The starting design is a 67-residue minibinder whose target is a BLUF domain-containing protein from Hyphomicrobiales.

Target sequence: MAVRLVYASKLASGVKSSDIDAIAATSADRNARRGITGILALDGDHVCQILEGPDADVSSLFDTIIKDRRHEGVVELHRTPIDRPRFAGWGMARRPMIDVVMMAYAD

Starting design: MSQYSLLSIAMIVYKPNKNLSKEEQKKVVRKTLYKVLKAMYPGLTDEEIEKTIDEVMEALDKLIENQ

Backbone model:
Amino acid sequence: MAVRLVYASKLASGVKSSDIDAIAATSADRNARRGITGILALDGDHVCQILEGPDADVSSLFDTIIKDRRHEGVVELHRTPIDRPRFAGWGMARRPMIDVVMMAYAD
Amino acid sequence: MSQYSLLSIAMIVYKPNKNLSKEEQKKVVRKTLYKVLKAMYPGLTDEEIEKTIDEVMEALDKLIENQ
Repeated sequence: MAVRLVYASKLASGVKSSDIDAIAATSADRNARRGITGILALDGDHVCQILEGPDADVSSLFDTIIKDRRHEGVVELHRTPIDRPRFAGWGMARRPMIDVVMMAYAD
Repeated sequence: MSQYSLLSIAMIVYKPNKNLSKEEQKKVVRKTLYKVLKAMYPGLTDEEIEKTIDEVMEALDKLIENQ
């Protein structure tokens, strides 16, 4: 049982895009073991991320994201059950913001 | 937040609610944009937030009309 969760947030003061790349690198193995994939987009200090995977694991990760001091103003935009993840094999890919919009529209 | 980012958020929220009327979808979008602006920019007044939302909704309306 898989879910797609989309959220937006704002990077905390002093957090740079290179810090986001480092976070992605340190969490990639854990996400892969949990079956979590998706895309993350930045526009300035604003983040939009799609998370796909097992409902329990995505929800647990999102709870961690809400508590993370490296960003603020986390808002869930959309959560929907899905038959199969669209980003399987992609890991957590950093993509332009337009790709986040297009993926939301593809459904 | 740039208008591009806010319009992208509006599109993300608008599309998945296809089982609602267009006016109901727009209400969800406005509500979500308010939450986003308040959470990310808590120092903004409601007046400033509403002006920004109005601008984003105008851009969204143009996209919807061109479909």

The binder's first helix lies across the target's strand residues Val6, Ala8 and Leu77 and its helical residues Met97, Val101 and Tyr105. The second helix rests on the target's Lys10, Gly73 and Val75, while the binder's N-terminal end reaches the target's Asp43 and His46. All structures and binding changes described here are computed predictions, not measurements.

## Candidate 1: positions 1 and 40

The edits are p.Met1Phe and p.Met40Asp. The binder's Met1 touches the target's His46. Its Met40, in the second helix, lies against the target's Ala8, Ser9 and Lys10, with a backbone hydrogen bond to Lys10.

With these edits introduced, predicted affinity falls. Both new residues hydrogen-bond to His46, but Asp40 gives up the packing on Ala8 and Ser9, and the first helix loses contact with the target's Met97. A short, charged side chain may fill this site poorly, though either edit could be responsible.

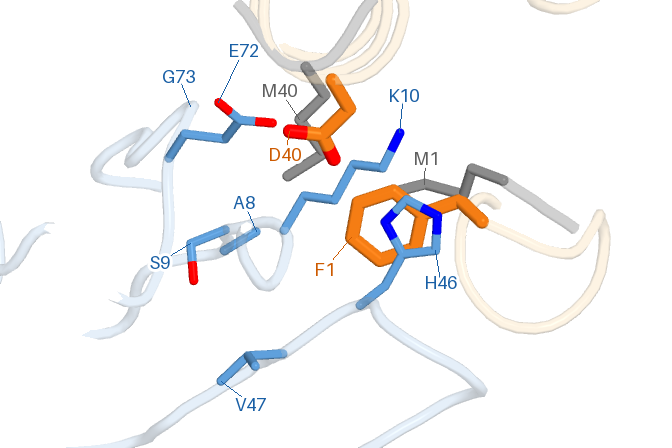
The edits p.Met1Phe and p.Met40Asp near the target's Lys10 and His46, with old side chains gray, new ones orange and target residues blue. Dashes in these pictures mark polar contacts in a single prediction; the text goes by what most predictions agree on, which may be fewer bonds.

## Candidate 2: position 15

The edit p.Lys15Met replaces a first-helix lysine that leans on the target's Tyr105.

The variant's predicted engagement with the target remains steady. Methionine meets the same ring, suggesting that the contact relies on lysine's hydrocarbon stem more than its charge.

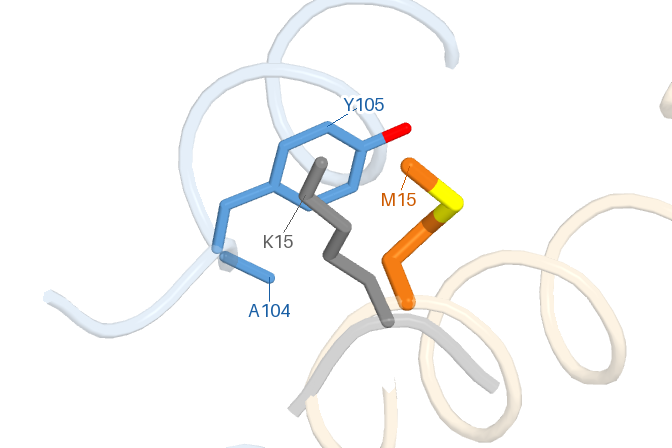
The edit p.Lys15Met beside the target's Ala104 and Tyr105.

## Candidate 3: positions 36 and 39

The edits p.Val36Met and p.Ala39Tyr alter second-helix residues that touch the target's Val75 and Gly73, respectively.

In the model, this looks like a large step backward. No reliable bound arrangement emerges, so the new contacts are unknown. Larger side chains may crowd a closely fitting surface.

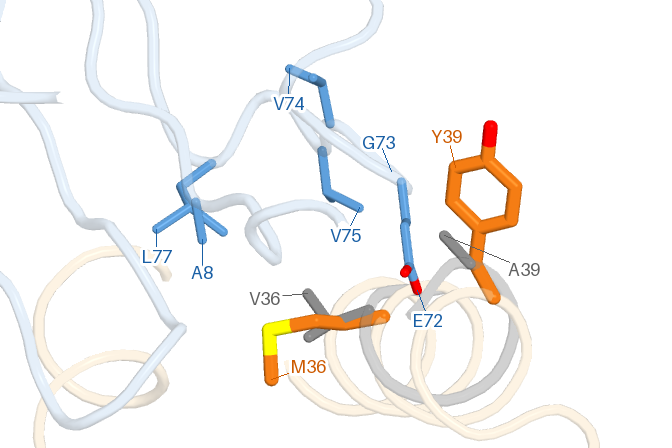
The edits p.Val36Met and p.Ala39Tyr with the target's Gly73, Val75 and Leu77.

## Candidate 4: positions 2 and 40

Here p.Ser2Arg replaces a serine hydrogen-bonded to the target's Asp43, and p.Met40Lys replaces the methionine lying against the target's Ala8, Ser9 and Lys10.

Predicted binding is greatly diminished, and the binder cannot be placed with confidence. A positive charge beside the target's Lys10 could be repelled, but the arginine may also contribute.

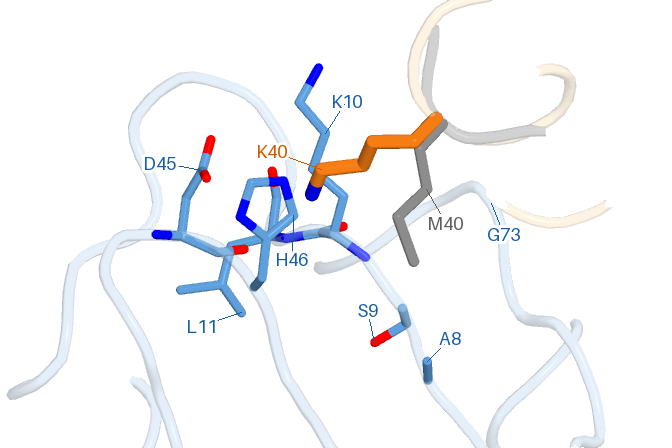
The edit p.Met40Lys, laid onto the earlier design's pose, near the target's Ser9, Lys10 and His46.

## Candidate 5: positions 16 and 40

The edit p.Pro16Ala changes a first-helix residue touching the target's His78, while p.Met40Gln changes the methionine beside the target's Ala8, Ser9 and Lys10.

This variant is predicted to bind more tightly than the starting design, and it becomes the best design so far, carrying both edits forward. Ala16 adds a backbone hydrogen bond to His78 and reaches the target's Tyr105. Gln40 keeps the backbone bond to Lys10 and adds a hydrogen bond to the backbone of the target's Gly73. Alanine generally suits helices better than proline, and glutamine offers methionine's reach with a neutral, polar tip. Either or both may explain the gain.

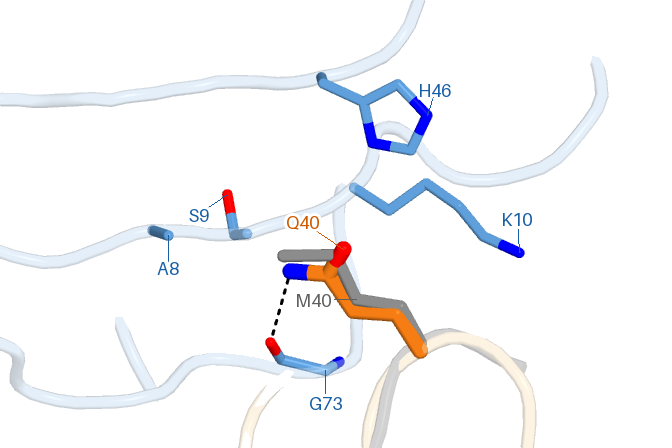
The edit p.Met40Gln among the target's Ser9, Lys10 and Gly73.

## Candidate 6: positions 8 and 13

The edits are p.Ser8Pro and p.Val13Glu, both in the first helix. Ser8 only grazes the target's Met97 and Val101, and Val13 rests on the target's Leu77.

The target is expected to find this variant a looser partner. Pro8 meets Met97 and Glu13 still touches Leu77, but hydrogen bonds to the target's Asp43 and His78 disappear. Proline may distort the helix, and a carboxylate is probably a poor neighbor for leucine.

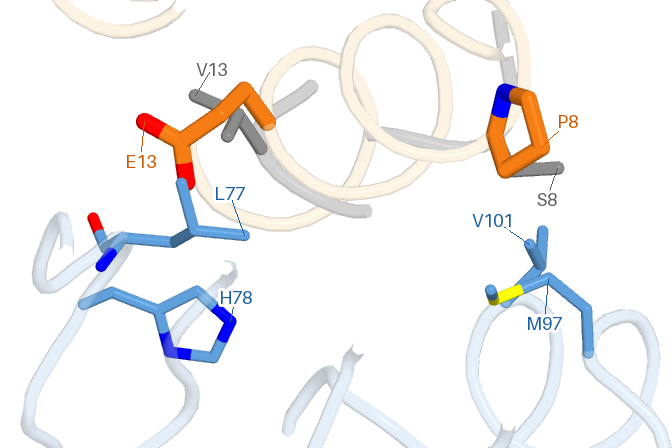
The edits p.Ser8Pro and p.Val13Glu near the target's Leu77, Met97 and Val101.

## Candidate 7: positions 16 and 41

This candidate combines p.Ala16Ser and p.Tyr41Phe. Ala16 contacts the target's His78 and Tyr105, while Tyr41, just beyond the second helix, packs against and hydrogen-bonds to the target's His46.

With these edits, computed affinity drops. Ser16 keeps only its packing on His78. Phe41 lacks the hydroxyl needed for the bond to His46 and makes little contact. Either loss could account for the decline.

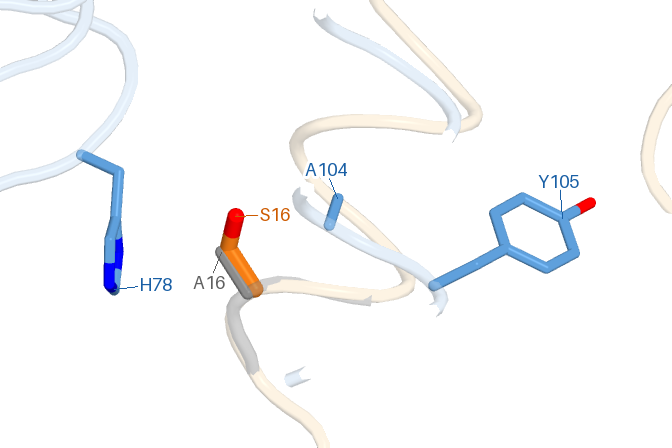
The edit p.Ala16Ser beside the target's His78 and Tyr105.

## Candidate 8: position 39

The edit p.Ala39Phe replaces the alanine facing the target's Gly73.

Predicted engagement fades sharply. Phe39 touches both Gly73 and the target's Val75, yet the first helix loses contacts with the target's Val100 and His78. Because glycine has no side chain, the helix can approach it closely, and a ring here probably forces the binder to shift. That would also fit the result with tyrosine.

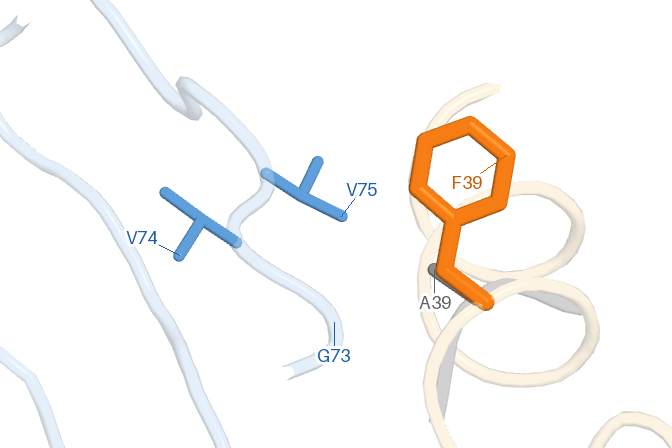
The edit p.Ala39Phe against the target's Gly73 and Val75.

## Candidate 9: position 40

The edit p.Gln40Leu replaces the glutamine that touches the target's Ser9 and hydrogen-bonds to its Lys10 and Gly73.

The prediction is a major setback. Leu40 still touches Lys10 and Gly73, but both hydrogen bonds and the Ser9 contact are gone. Since methionine keeps the bond to Lys10, nonpolar character alone is an unlikely cause. Leucine's shorter, branched shape probably matters along with the missing amide.

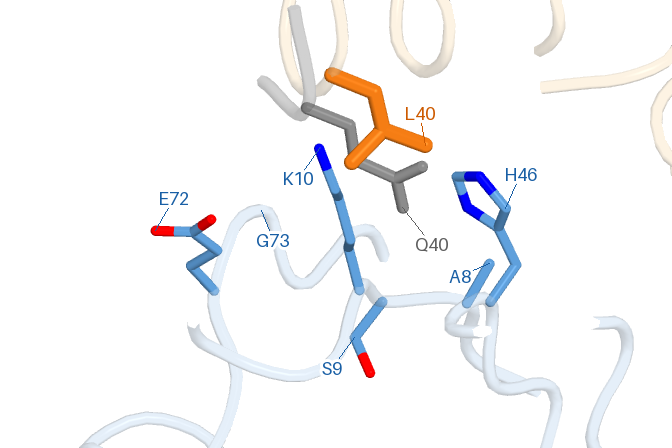
The edit p.Gln40Leu near the target's Ser9, Lys10 and Gly73.

## Candidate 10: position 16

The edit p.Ala16Leu enlarges the residue lying against the target's His78 and Tyr105.

Modelled binding is diminished. Leu16 keeps the backbone bond to His78 and reaches the target's Val6, but both it and the binder's Ile12 lose touch with Tyr105. The extra bulk seems to disturb the seating of the first helix.

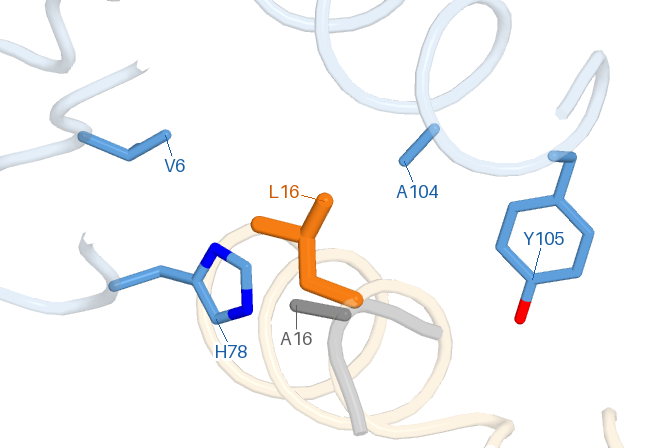
The edit p.Ala16Leu among the target's Val6, His78 and Tyr105.

## Candidate 11: positions 5 and 15

The edits are p.Ser5Tyr and p.Lys15Tyr. Ser5, early in the first helix, hydrogen-bonds to the target's Asp43 and touches its His46. Lys15 leans on the target's Tyr105.

The variant may well bind as tightly as the best design so far, according to the prediction, and is not carried forward. Tyr5 trades the Asp43 bond for bonds to the backbone of the target's Ser9 and Val47, and Tyr15 stays on Tyr105. Lost packing by the binder's Val13 and Tyr41 may offset any gains.

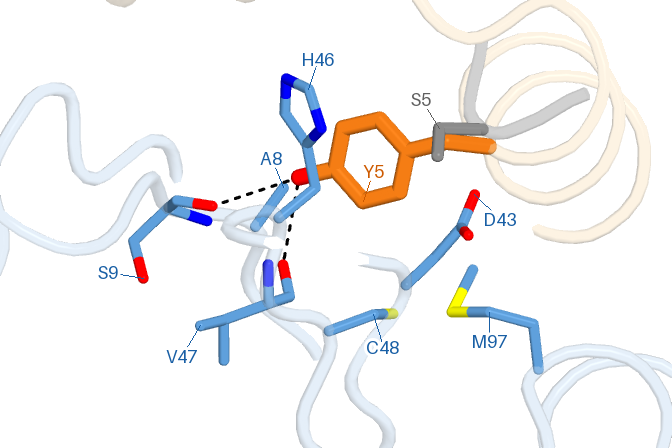
The edit p.Ser5Tyr near the target's Ser9, Asp43, His46 and Val47.

## Candidate 12: position 8

The edit p.Ser8Ile replaces the serine that only brushes the target's Met97 and Val101.

The target is predicted to find this variant a tighter partner, making it the best design so far. Ile8 nestles against the target's Met97 and Ile98, and the binder's Ile12 regains the target's Leu77. Covering this hydrophobic patch apparently outweighs the loss of the backbone bond between the binder's Ala16 and the target's His78.

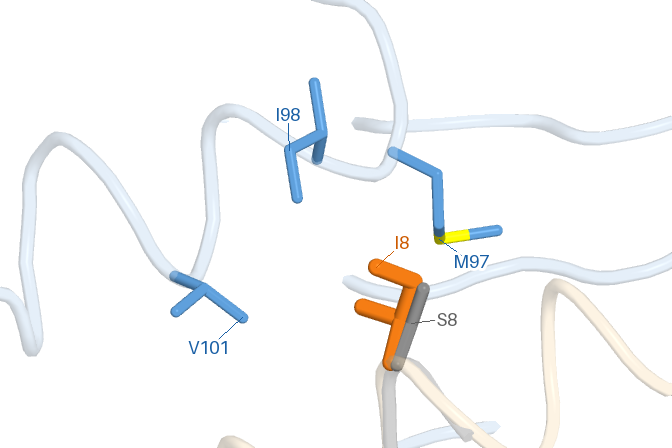
The edit p.Ser8Ile beside the target's Met97, Ile98 and Val101.

## Candidate 13: position 2

The edit p.Ser2Asn changes the N-terminal loop residue hydrogen-bonded to the target's Asp43.

Predicted affinity holds steady, and serine is kept. Asn2 gives up that bond and touches the target's His46 instead, suggesting that the bond is replaceable.

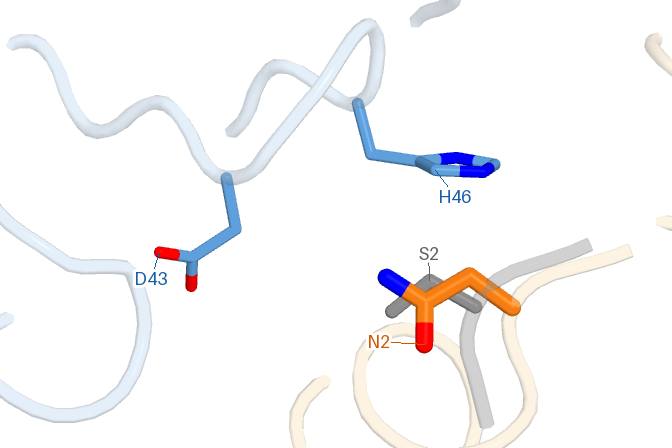
The edit p.Ser2Asn near the target's Asp43 and His46.

## Candidate 14: positions 5 and 16

The edit p.Ser5Arg replaces the serine contacting the target's Asp43 and His46, and p.Ala16Gln replaces the alanine against the target's His78 and Tyr105.

Computed engagement weakens greatly. Arg5 hydrogen-bonds to His46 and Gln16 to His78, but the binder's Ile9 and Ile12 lose hydrophobic packing on the target's Ala8, Leu77 and Tyr105. As with leucine, bulk at position 16 may unseat the helix, although arginine could share the blame.

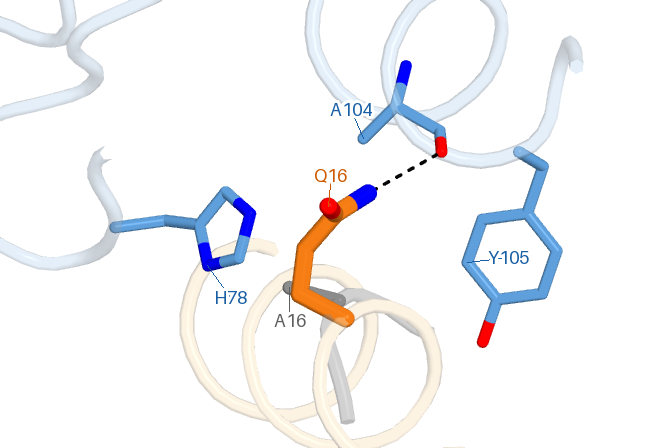
The edit p.Ala16Gln beside the target's His78 and Tyr105.

## Candidate 15: position 32

The edit p.Thr32Tyr changes a second-helix threonine that scarcely reaches the target's Leu77.

In the model, this looks like a wash, and threonine stays. Tyr32 does pack against Leu77, and the contacts do not explain why that brings no gain.

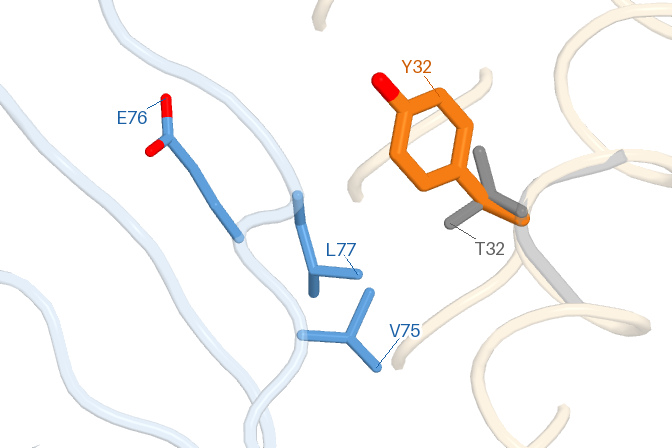
The edit p.Thr32Tyr near the target's Val75 and Leu77.

## Candidate 16: position 39

The edit p.Ala39Ser adds a hydroxyl to the residue facing the target's Gly73.

Predicted binding is preserved, and alanine is retained. Ser39 keeps the same contact. Set beside the aromatic variants, this suggests that size matters more than polarity here.

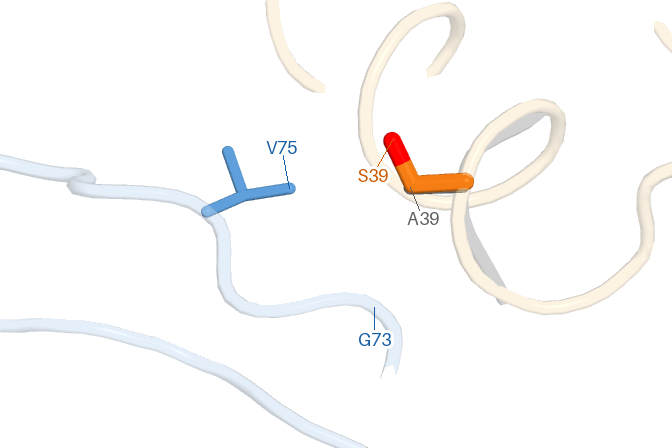
The edit p.Ala39Ser beside the target's Gly73 and Val75.

## Candidate 17: positions 5 and 8

The edits are p.Ser5Ala and p.Ile8Val. Ser5 contacts the target's Asp43 and His46, and Ile8 covers the target's Met97 and Ile98.

This variant is predicted to bind more tightly than the best design so far, and it takes that place. Val8 keeps both hydrophobic contacts. Ala5 loses the hydrogen bond to Asp43 but stays against His46, to which the binder's Ser2 gains a backbone bond. Slightly smaller side chains may let the helix settle more snugly, though their separate effects are unknown.

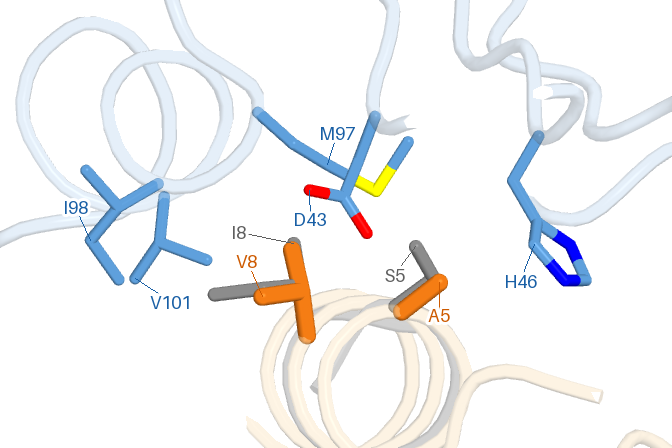
The edits p.Ser5Ala and p.Ile8Val near the target's Asp43, His46, Met97 and Ile98.

## The final design

Candidate 17 is the best overall, carrying p.Ser5Ala, p.Ser8Val, p.Pro16Ala and p.Met40Gln relative to the start. It is predicted to bind far better than the starting design, with a confidently modelled interface.

Final sequence: MSQYALLVIAMIVYKANKNLSKEEQKKVVRKTLYKVLKAQYPGLTDEEIEKTIDEVMEALDKLIENQ

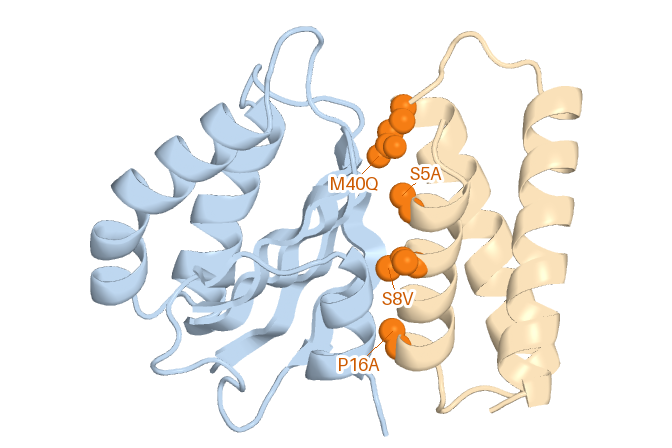
The whole final complex, with the target pale blue, the binder pale orange and side chains that differ from the start as orange spheres.

## What the target wants

The predictions favor a hydrophobic face on the binder's first helix. Valine or isoleucine at position 8 covers the target's Met97 and Ile98, while the binder's Ile9, Ile12 and Val13 gather around the target's Leu77. Alanine fits best among the residues tried at position 16 and appears at position 5 in the best design. Position 15 accepts varied side chains that can lean on the target's Tyr105.

On the second helix, the binder's Lys35 and Val36 rest on the target's Val75, and the predictions favor alanine or serine at position 39, opposite the target's Gly73. Position 40 does best with glutamine, whose slender, neutral side chain reaches that glycine's backbone. The binder's Tyr41 seems worth keeping for its hydrogen bond to the target's His46.

The clearest things to avoid are aromatic rings at binder position 39, bulk at 16 and leucine at 40. Proline at 8 and new charges at 2, 5, 13 or 40 are also suspect, though each is seen only alongside another edit. Throughout, the predictions favor keeping both helices closely seated over adding hydrogen bonds at the expense of packing.